# Fitting an antibody to an acidic face of a sigma-70 domain

How can an antibody grip a surface that mixes negative charge with greasy patches? Carboxylates are costly to pull out of water unless they find polar partners, while nonpolar side chains need a close fit. A largely helical site on an RNA polymerase sigma-70 region 2 domain-containing protein from Eubacteriales poses both problems. All structures and binding effects here are inferred by computation, not observed.

Target sequence: MNDETIVSLYWARDESAIAETSSKYGGLCNHIANYILSNYQDREECINDTYLAVWNAIPDKHPNRFSVFLSRIVRNLALKKYEYISAAKRNPSVVTSLEELGD

Starting antibody Fv: VH: EVQLVESGGGLVKPGGSLKLSCTASGFTVDSDTMSWVRQTPEKRLEWVAFIVHKVNVKYYPDTVKGRFTISRDNAENTLYLQMSSLKSEDTAIYYCARGFRQPVDYWGLGTTLTVSS VL: DIQMTQSPSSLSASLGGRVTITCKASQDIKKNIAWYQHKPGKGPRLLIHYASTLQPGIPSRFSGSGSGRDYSFSISNLEPEDVATYYCLQRRRISSFGAGTKLELK

The predicted pose of the binder on its target:
Amino acid sequence: MNDETIVSLYWARDESAIAETSSKYGGLCNHIANYILSNYQDREECINDTYLAVWNAIPDKHPNRFSVFLSRIVRNLALKKYEYISAAKRNPSVVTSLEELGD
Amino acid sequence: EVQLVESGGGLVKPGGSLKLSCTASGFTVDSDTMSWVRQTPEKRLEWVAFIVHKVNVKYYPDTVKGRFTISRDNAENTLYLQMSSLKSEDTAIYYCARGFRQPVDYWGLGTTLTVSS
Amino acid sequence: DIQMTQSPSSLSASLGGRVTITCKASQDIKKNIAWYQHKPGKGPRLLIHYASTLQPGIPSRFSGSGSGRDYSFSISNLEPEDVATYYCLQRRRISSFGAGTKLELK
């Protein structure tokens, strides 16, 4: 299915738009997410969140190049998730810093 | 000829687990986006999960994310909702529903979950 | 996301009469609205989609209208079987329901 048809399904609020996006671009989304997120469950969540973000965005947007639009969204969501995971790992560092300040 | 039959509801204590089932007839569960929707005691309707047709793309609102899992078994033509860490606010009638090119057009009869001490 | 404000919360009307229920969206939903009937012990029943399009088999005494943020649903020639709770649902984004309107006969 070509990208213009996929985008028209999003405008029609047809949920098959998500299935067609996943079938055509699932590999691309996984490739991009895999560069940023090492954990499979984090990548799966990121990719599912990407399809939701596209569903919410397209009624108000008219992407000229759907794959570039999709790639930007998956990359942005993967980076946000990476930053969240990295911040959570640093929580023990905050405790360690407090211990260093003790005498 | 489309029918959706939910089962597996009951009384569960807070923190407990339960699995709901929805058996479909007249269509295959992987041919349509399938949903679980609940009606609260206050009569509000809420989406709790959906799974996109033919693919394993799933969505959960934050209120149930991490506690609920939607799945389907194409051989049994059945949709599932696995629920864990149940809270009193999860008390509701749970409906299996089919979405296709238009708003959800077929709903089951519902199965009742009560989460109470 | 998109809030649906449904009014009134309950209605009482006479057999053969007419009622109107409204839903106001927090933003323009461009007619991406559906109306459901829900009776106790049954699953919800889709009556109208895309603001005004009746589902097959739904009597023409059910109607819907509206645009932008403001939508209406009406039942004329009320019958006893119309006693139910009615909901609007937006599909412009991730779906959300109105709070419902309980219809009773006097």

Numbering is sequential along each chain, and antibody residues are labelled heavy or light. Initially, heavy CDR-H2 covers target Ile18, Ala19, Tyr51 and Leu52, while three arginines in light CDR-L3 reach target Arg13, Glu15 and Asp60. Each candidate is made from, and compared with, the best design so far, called the incumbent.

## 1. Heavy Lys58Leu

With Lys58Leu in heavy CDR-H2, predicted binding is stronger. Both residues hydrogen-bond to target Asn48 through their backbone, so that bond does not explain the gain.

The surroundings shift, however. Heavy Phe50 and Val57 now meet target Leu52, and light Arg93 bonds to the target Asn56 backbone. Heavy Val52, heavy Val55 and light Ile94 each give up a contact. Leucine may help the loop settle against the nonpolar patch, and it is carried forward.

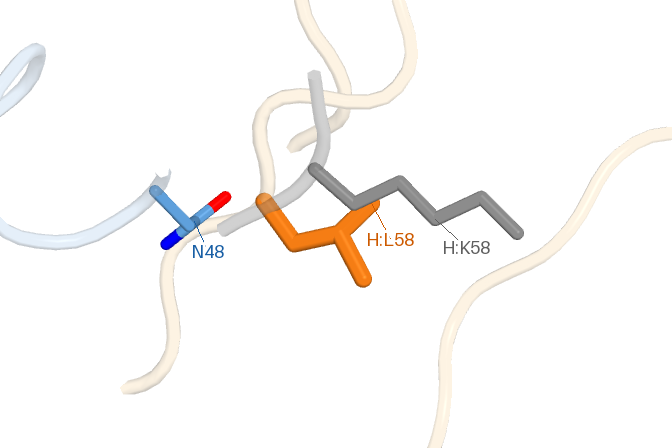
Heavy Lys58Leu beside target Asn48, with the old side chain gray, the new one orange and target residues blue. Dashes in these pictures mark polar contacts in a single prediction; the text counts only contacts that most of the models share.

## 2. Heavy Thr33His, Val57Ile and Tyr59Ile

Heavy Thr33His in CDR-H1, with Val57Ile and Tyr59Ile in CDR-H2, is expected to hurt badly. Histidine trades threonine's hydrogen bond to target Glu15 for one to the target Ser16 backbone. Heavy Ile59 still touches target Leu52, but heavy Ile57 and Phe50 no longer do. Losing a carboxylate partner and loosening the nonpolar patch could both contribute. The incumbent stays.

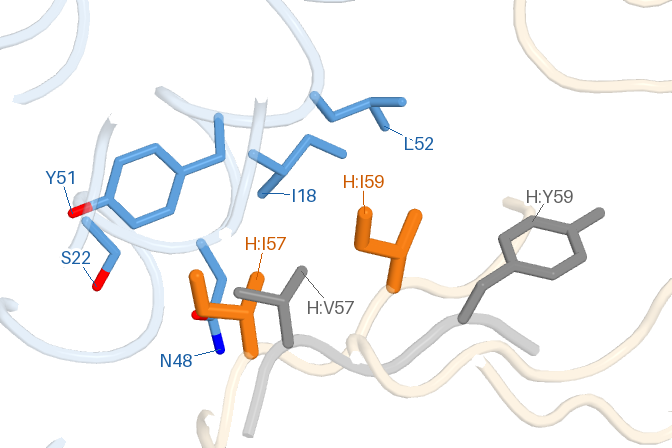
Heavy Val57Ile and Tyr59Ile with target Ile18, Tyr51 and Leu52.

## 3. Heavy Phe50Leu and Asn56Pro, light Arg93Asp

Combining Phe50Leu and Asn56Pro in heavy CDR-H2 with Arg93Asp in light CDR-L3 makes predicted binding weaker. The smaller heavy Leu50 misses target Leu52, while heavy position 56 remains peripheral. Light Asp93 gains a backbone bond to target Trp55 but forfeits the salt bridge to target Asp60. Light Lys30 takes up that bridge, so lost packing may matter as much as reversed charge. None of the changes is kept.

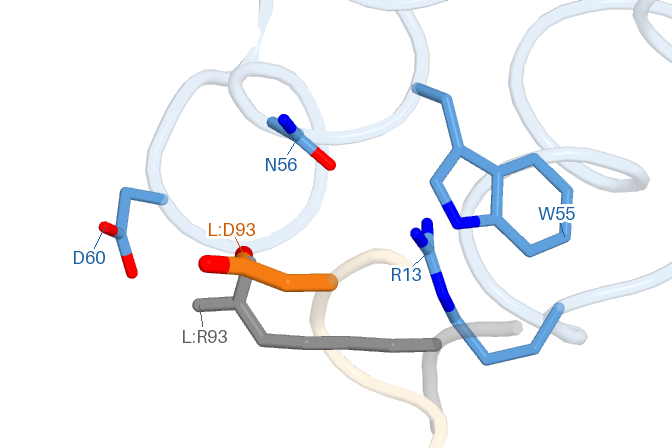
Light Arg93Asp with target Trp55, Asn56 and Asp60.

## 4. Heavy Thr33Pro, Phe100Tyr and Arg101Met

Predicted binding is much weaker with heavy Thr33Pro in CDR-H1 plus Phe100Tyr and Arg101Met in CDR-H3. The candidate cannot be placed reliably on the target, so its contacts are unknown. Proline lacks the hydroxyl that can serve target Glu15, and methionine removes a positive charge beside target Asp14. These are plausible costs, and the incumbent remains.

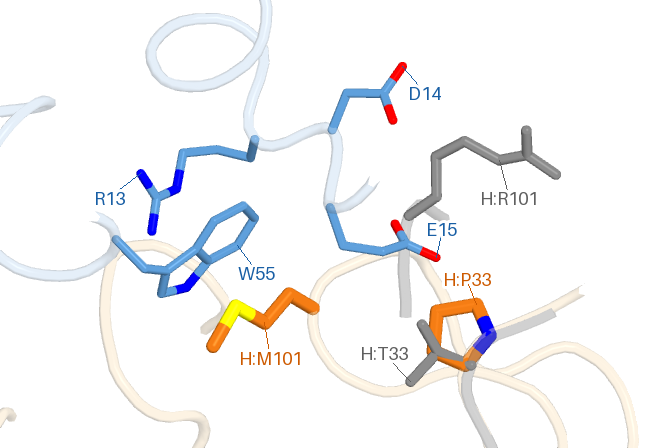
Heavy Arg101Met and Thr33Pro, laid onto the incumbent's pose, with target Asp14 and Glu15.

## 5. Heavy Gln102His, light Arg91Glu

Gln102His in heavy CDR-H3 and Arg91Glu in light CDR-L3 are together expected to hurt. Histidine picks up a contact with target Arg13, but light position 91 loses its backbone bond to that residue and now only grazes it. Glutamate also brings negative charge toward target Glu15, which may be unfavorable. The pair is dropped.

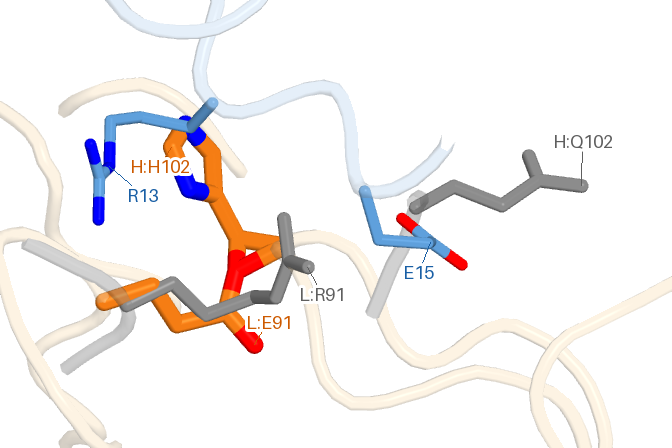
Light Arg91Glu and heavy Gln102His with target Arg13 and Glu15.

## 6. Heavy Arg101Lys, light Arg92Lys

Arg101Lys in heavy CDR-H3, paired with Arg92Lys in light CDR-L3, gives stronger predicted binding. Both preserve charge with a smaller head group. Heavy Lys101 still rests against target Asp14. Light Lys92 keeps its backbone bond to target Arg13 and its salt bridge to target Asp60, but releases the target Pro59 backbone.

Light Lys30 now bonds to that backbone and bridges to target Asp60, while light Arg93 loses its own bridge and a hydrogen bond. The lysines may share this corner more comfortably. Both changes join the incumbent.

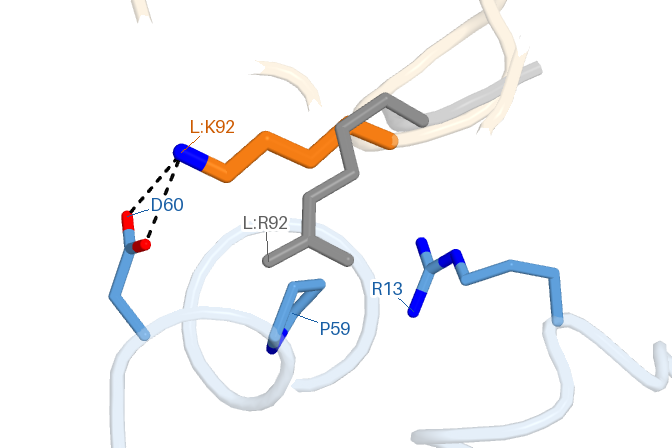
Light Arg92Lys with target Arg13, Pro59 and Asp60.

## 7. Heavy Phe100Gly

Phe100Gly in heavy CDR-H3 is expected to help. The phenyl ring had no consistent partner on the target. Glycine forms a backbone-to-backbone hydrogen bond with target Glu15, and heavy Thr33 bonds to that residue too. Removing bulk and freeing the backbone probably lets the loop approach more closely. Glycine is carried forward.

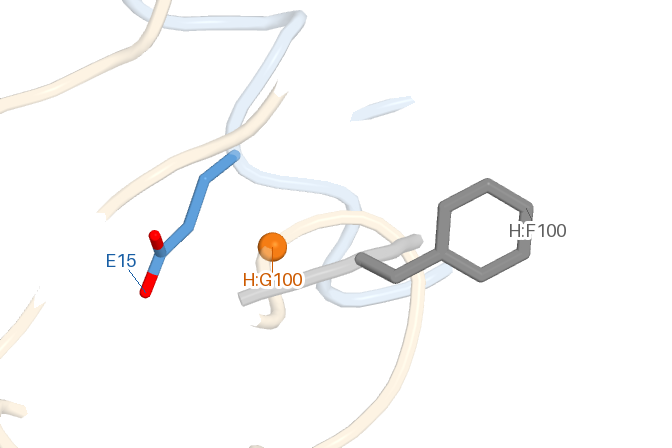
Heavy Phe100Gly beside target Glu15.

## 8. Heavy His53Leu and Leu58Lys

His53Leu and Leu58Lys, both in heavy CDR-H2, leave predicted binding much weaker. Heavy Leu53 loses histidine's contact with target Ser16, and heavy Lys58 loses the backbone bond to target Asn48. New contacts appear along the loop, but heavy Phe50 leaves target Leu52 and heavy Val57 leaves target Ile18. The loop seems to slip, though this pair cannot show which change is responsible. Neither is kept.

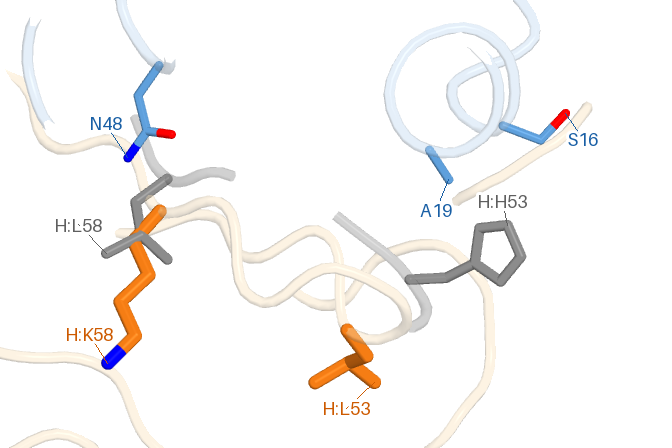
Heavy Leu58Lys and His53Leu with target Ser16, Ala19 and Asn48.

## 9. Heavy Val57Ile and Gly100Arg, light Arg91Asp

A candidate with heavy Val57Ile, heavy Gly100Arg and light Arg91Asp has far weaker predicted binding. Isoleucine preserves valine's contacts with target Ile18 and Tyr51. Target Glu15, however, loses its backbone bond with heavy position 100, its bond with heavy Thr33 and its salt bridge with light position 91. Heavy Arg100 only brushes it, suggesting that a positive charge needs the right placement to be useful. The incumbent holds.

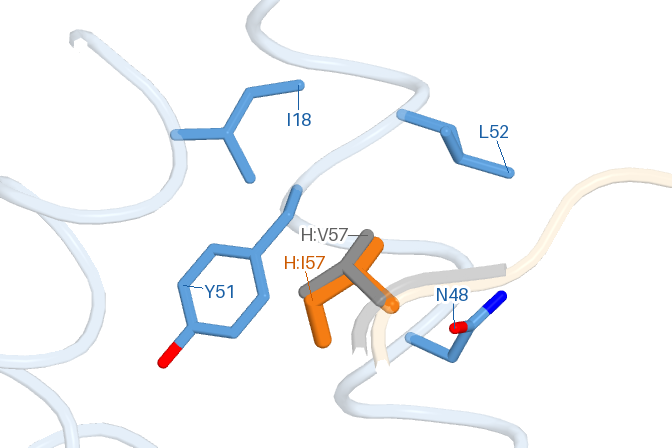
Heavy Val57Ile with target Ile18, Tyr51 and Leu52.

## 10. Heavy Tyr59Thr, light Arg91Leu and Ile94Val

Tyr59Thr in heavy CDR-H2, with Arg91Leu and Ile94Val in light CDR-L3, is expected to hurt greatly. No trustworthy binding arrangement emerges, so any explanation is tentative. Threonine offers target Leu52 less surface than tyrosine, and leucine cannot form a salt bridge with target Glu15. Valine could in principle keep the backbone bond to target Asn56. All three are discarded.

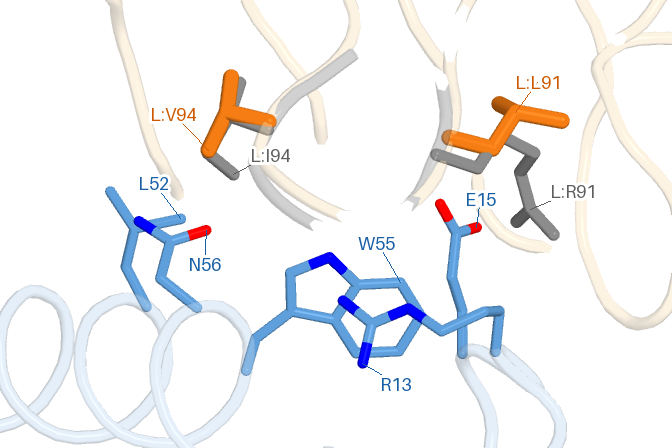
Light Arg91Leu and Ile94Val with target Arg13, Glu15 and Asn56.

## 11. Heavy His53Leu, Leu58Lys and Gly99Ser

Heavy His53Leu and Leu58Lys, now joined by Gly99Ser in CDR-H3, give much weaker predicted binding. Serine turns a marginal contact with target Glu15 into a hydrogen bond, and heavy Lys58 retains the backbone bond to target Asn48. Heavy Leu53 again misses target Ser16. These contacts do not explain so large a loss. The incumbent is unchanged.

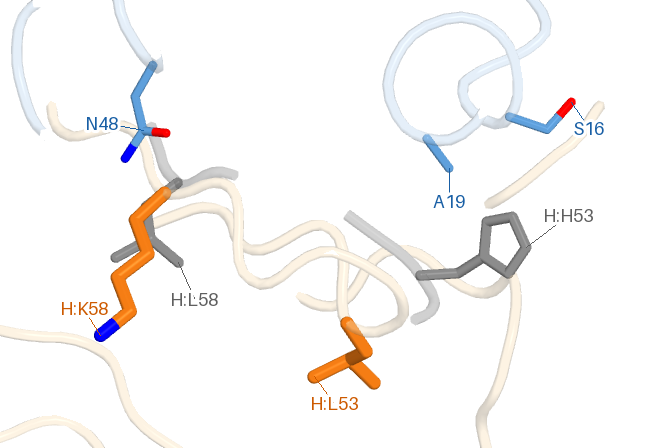
Heavy Leu58Lys and His53Leu with target Ser16, Ala19 and Asn48.

## 12. Light Arg91Trp

Arg91Trp alone, in light CDR-L3, is expected to hurt. Tryptophan keeps the backbone bond to target Arg13. Gone are arginine's side-chain bond to that residue's backbone, its packing there and its salt bridge with target Glu15. Aromatic bulk apparently cannot replace a charged hydrogen-bond donor here, so arginine stays.

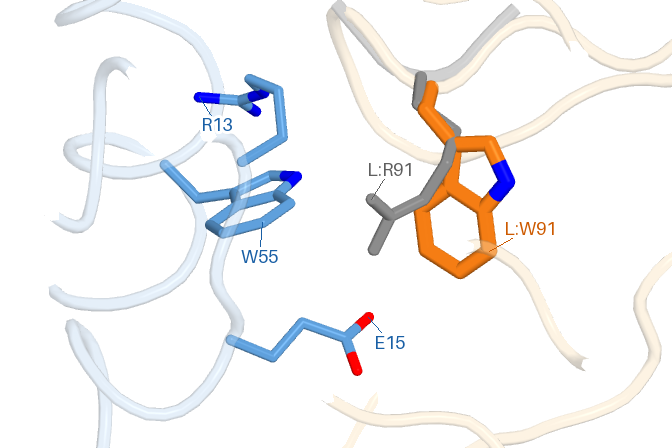
Light Arg91Trp with target Arg13, Glu15 and Trp55.

## 13. Heavy His53Leu and Gly99Ser

With heavy His53Leu and Gly99Ser, predicted binding is essentially unchanged. Serine's new bond to target Glu15 may offset the lost contact with target Ser16, and the incumbent stays. Candidate 11 differs from this one only by heavy Leu58Lys, which ties its large loss to that lysine.

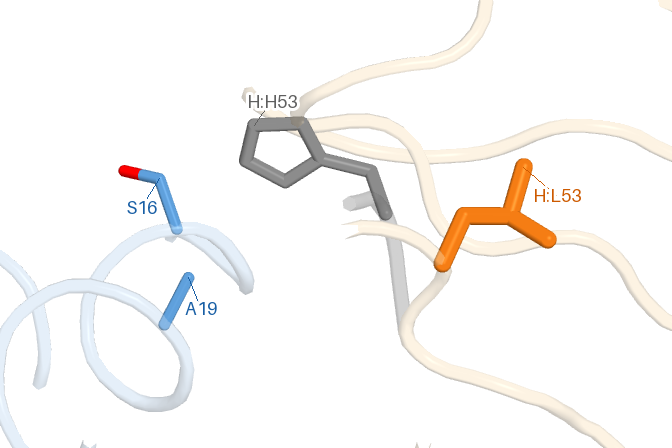
Heavy His53Leu with target Ser16 and Ala19.

## 14. Heavy Asp32Tyr, His53Leu and Gly99Ser

Heavy Asp32Tyr in CDR-H1, together with His53Leu and Gly99Ser, makes predicted binding stronger. Heavy Leu53 now lies against target Glu15 and Ser16. Heavy Ser99 bonds to target Glu15, which also gains another bond from the heavy Gly100 backbone and packing from light Arg91.

Only heavy Asp32Tyr separates this candidate from candidate 13, yet neither aspartate nor tyrosine holds a steady target contact. The benefit is probably indirect, through less negative charge near an acidic surface or better support for neighboring loops. All three changes are carried forward.

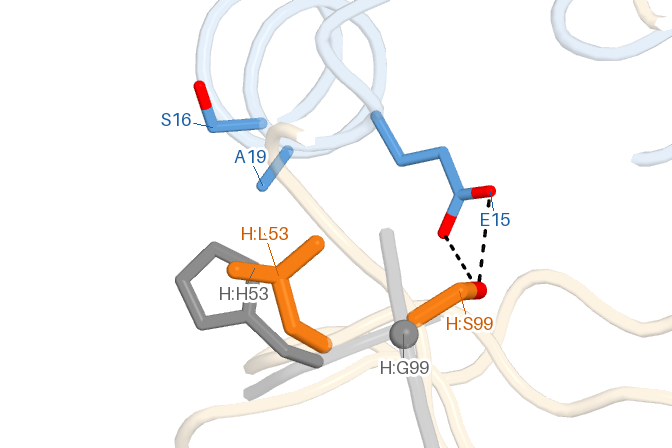
Heavy His53Leu and Gly99Ser with target Glu15, Ser16 and Ala19.

## 15. Heavy Lys101Arg

Lys101Arg in heavy CDR-H3 leaves predicted binding about level. Either positive side chain rests against target Asp14, and lysine is retained. This hints that light Arg92Lys drove the gain in candidate 6, although the background has since changed.

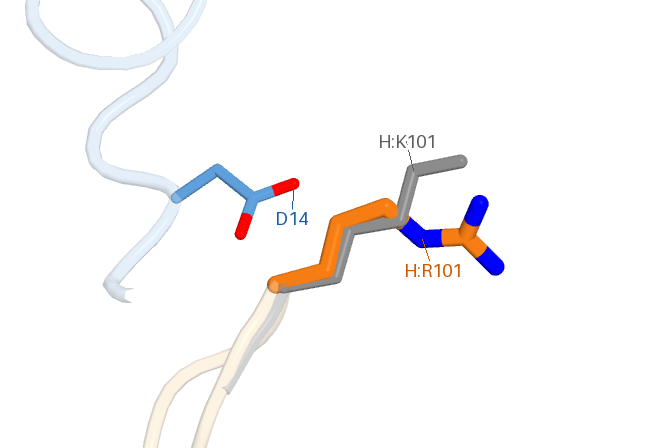
Heavy Lys101Arg beside target Asp14.

## What this target wants from a binder

Candidate 14 is the best overall, with a confidently modelled interface and far stronger predicted binding than the start. It carries heavy Asp32Tyr, His53Leu, Lys58Leu, Gly99Ser, Phe100Gly and Arg101Lys, plus light Arg92Lys.

Final antibody: VH: EVQLVESGGGLVKPGGSLKLSCTASGFTVDSYTMSWVRQTPEKRLEWVAFIVLKVNVLYYPDTVKGRFTISRDNAENTLYLQMSSLKSEDTAIYYCARSGKQPVDYWGLGTTLTVSS VL: DIQMTQSPSSLSASLGGRVTITCKASQDIKKNIAWYQHKPGKGPRLLIHYASTLQPGIPSRFSGSGSGRDYSFSISNLEPEDVATYYCLQRKRISSFGAGTKLELK

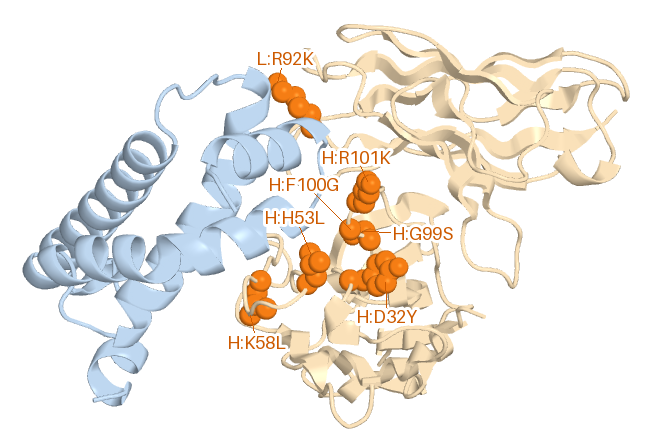
The final complex, with the target pale blue, the antibody pale orange and side chains that differ from the start as orange spheres.

The predictions favor surrounding target Glu15 with polar partners: hydroxyls at heavy 33 and 99, a close glycine backbone at heavy 100, and arginine at light 91. They favor lysines at light 30 and 92 for target Asp60, and accept either lysine or arginine at heavy 101 beside target Asp14.

Over target Ile18, Tyr51 and Leu52, they favor nonpolar cover from heavy Phe50, Val52, Val57 and Tyr59. Backbone bonds from heavy 58 to target Asn48, and from light 91, 92 and 94 to target Arg13 and Asn56, complete the interface.

The clearest things to avoid are lysine in place of leucine at heavy 58, a bulky side chain at heavy 100 and loss of arginine at light 91. Acidic residues at heavy 32 and in light CDR-L3 also look unfavorable, although those in CDR-L3 were tested only alongside other changes.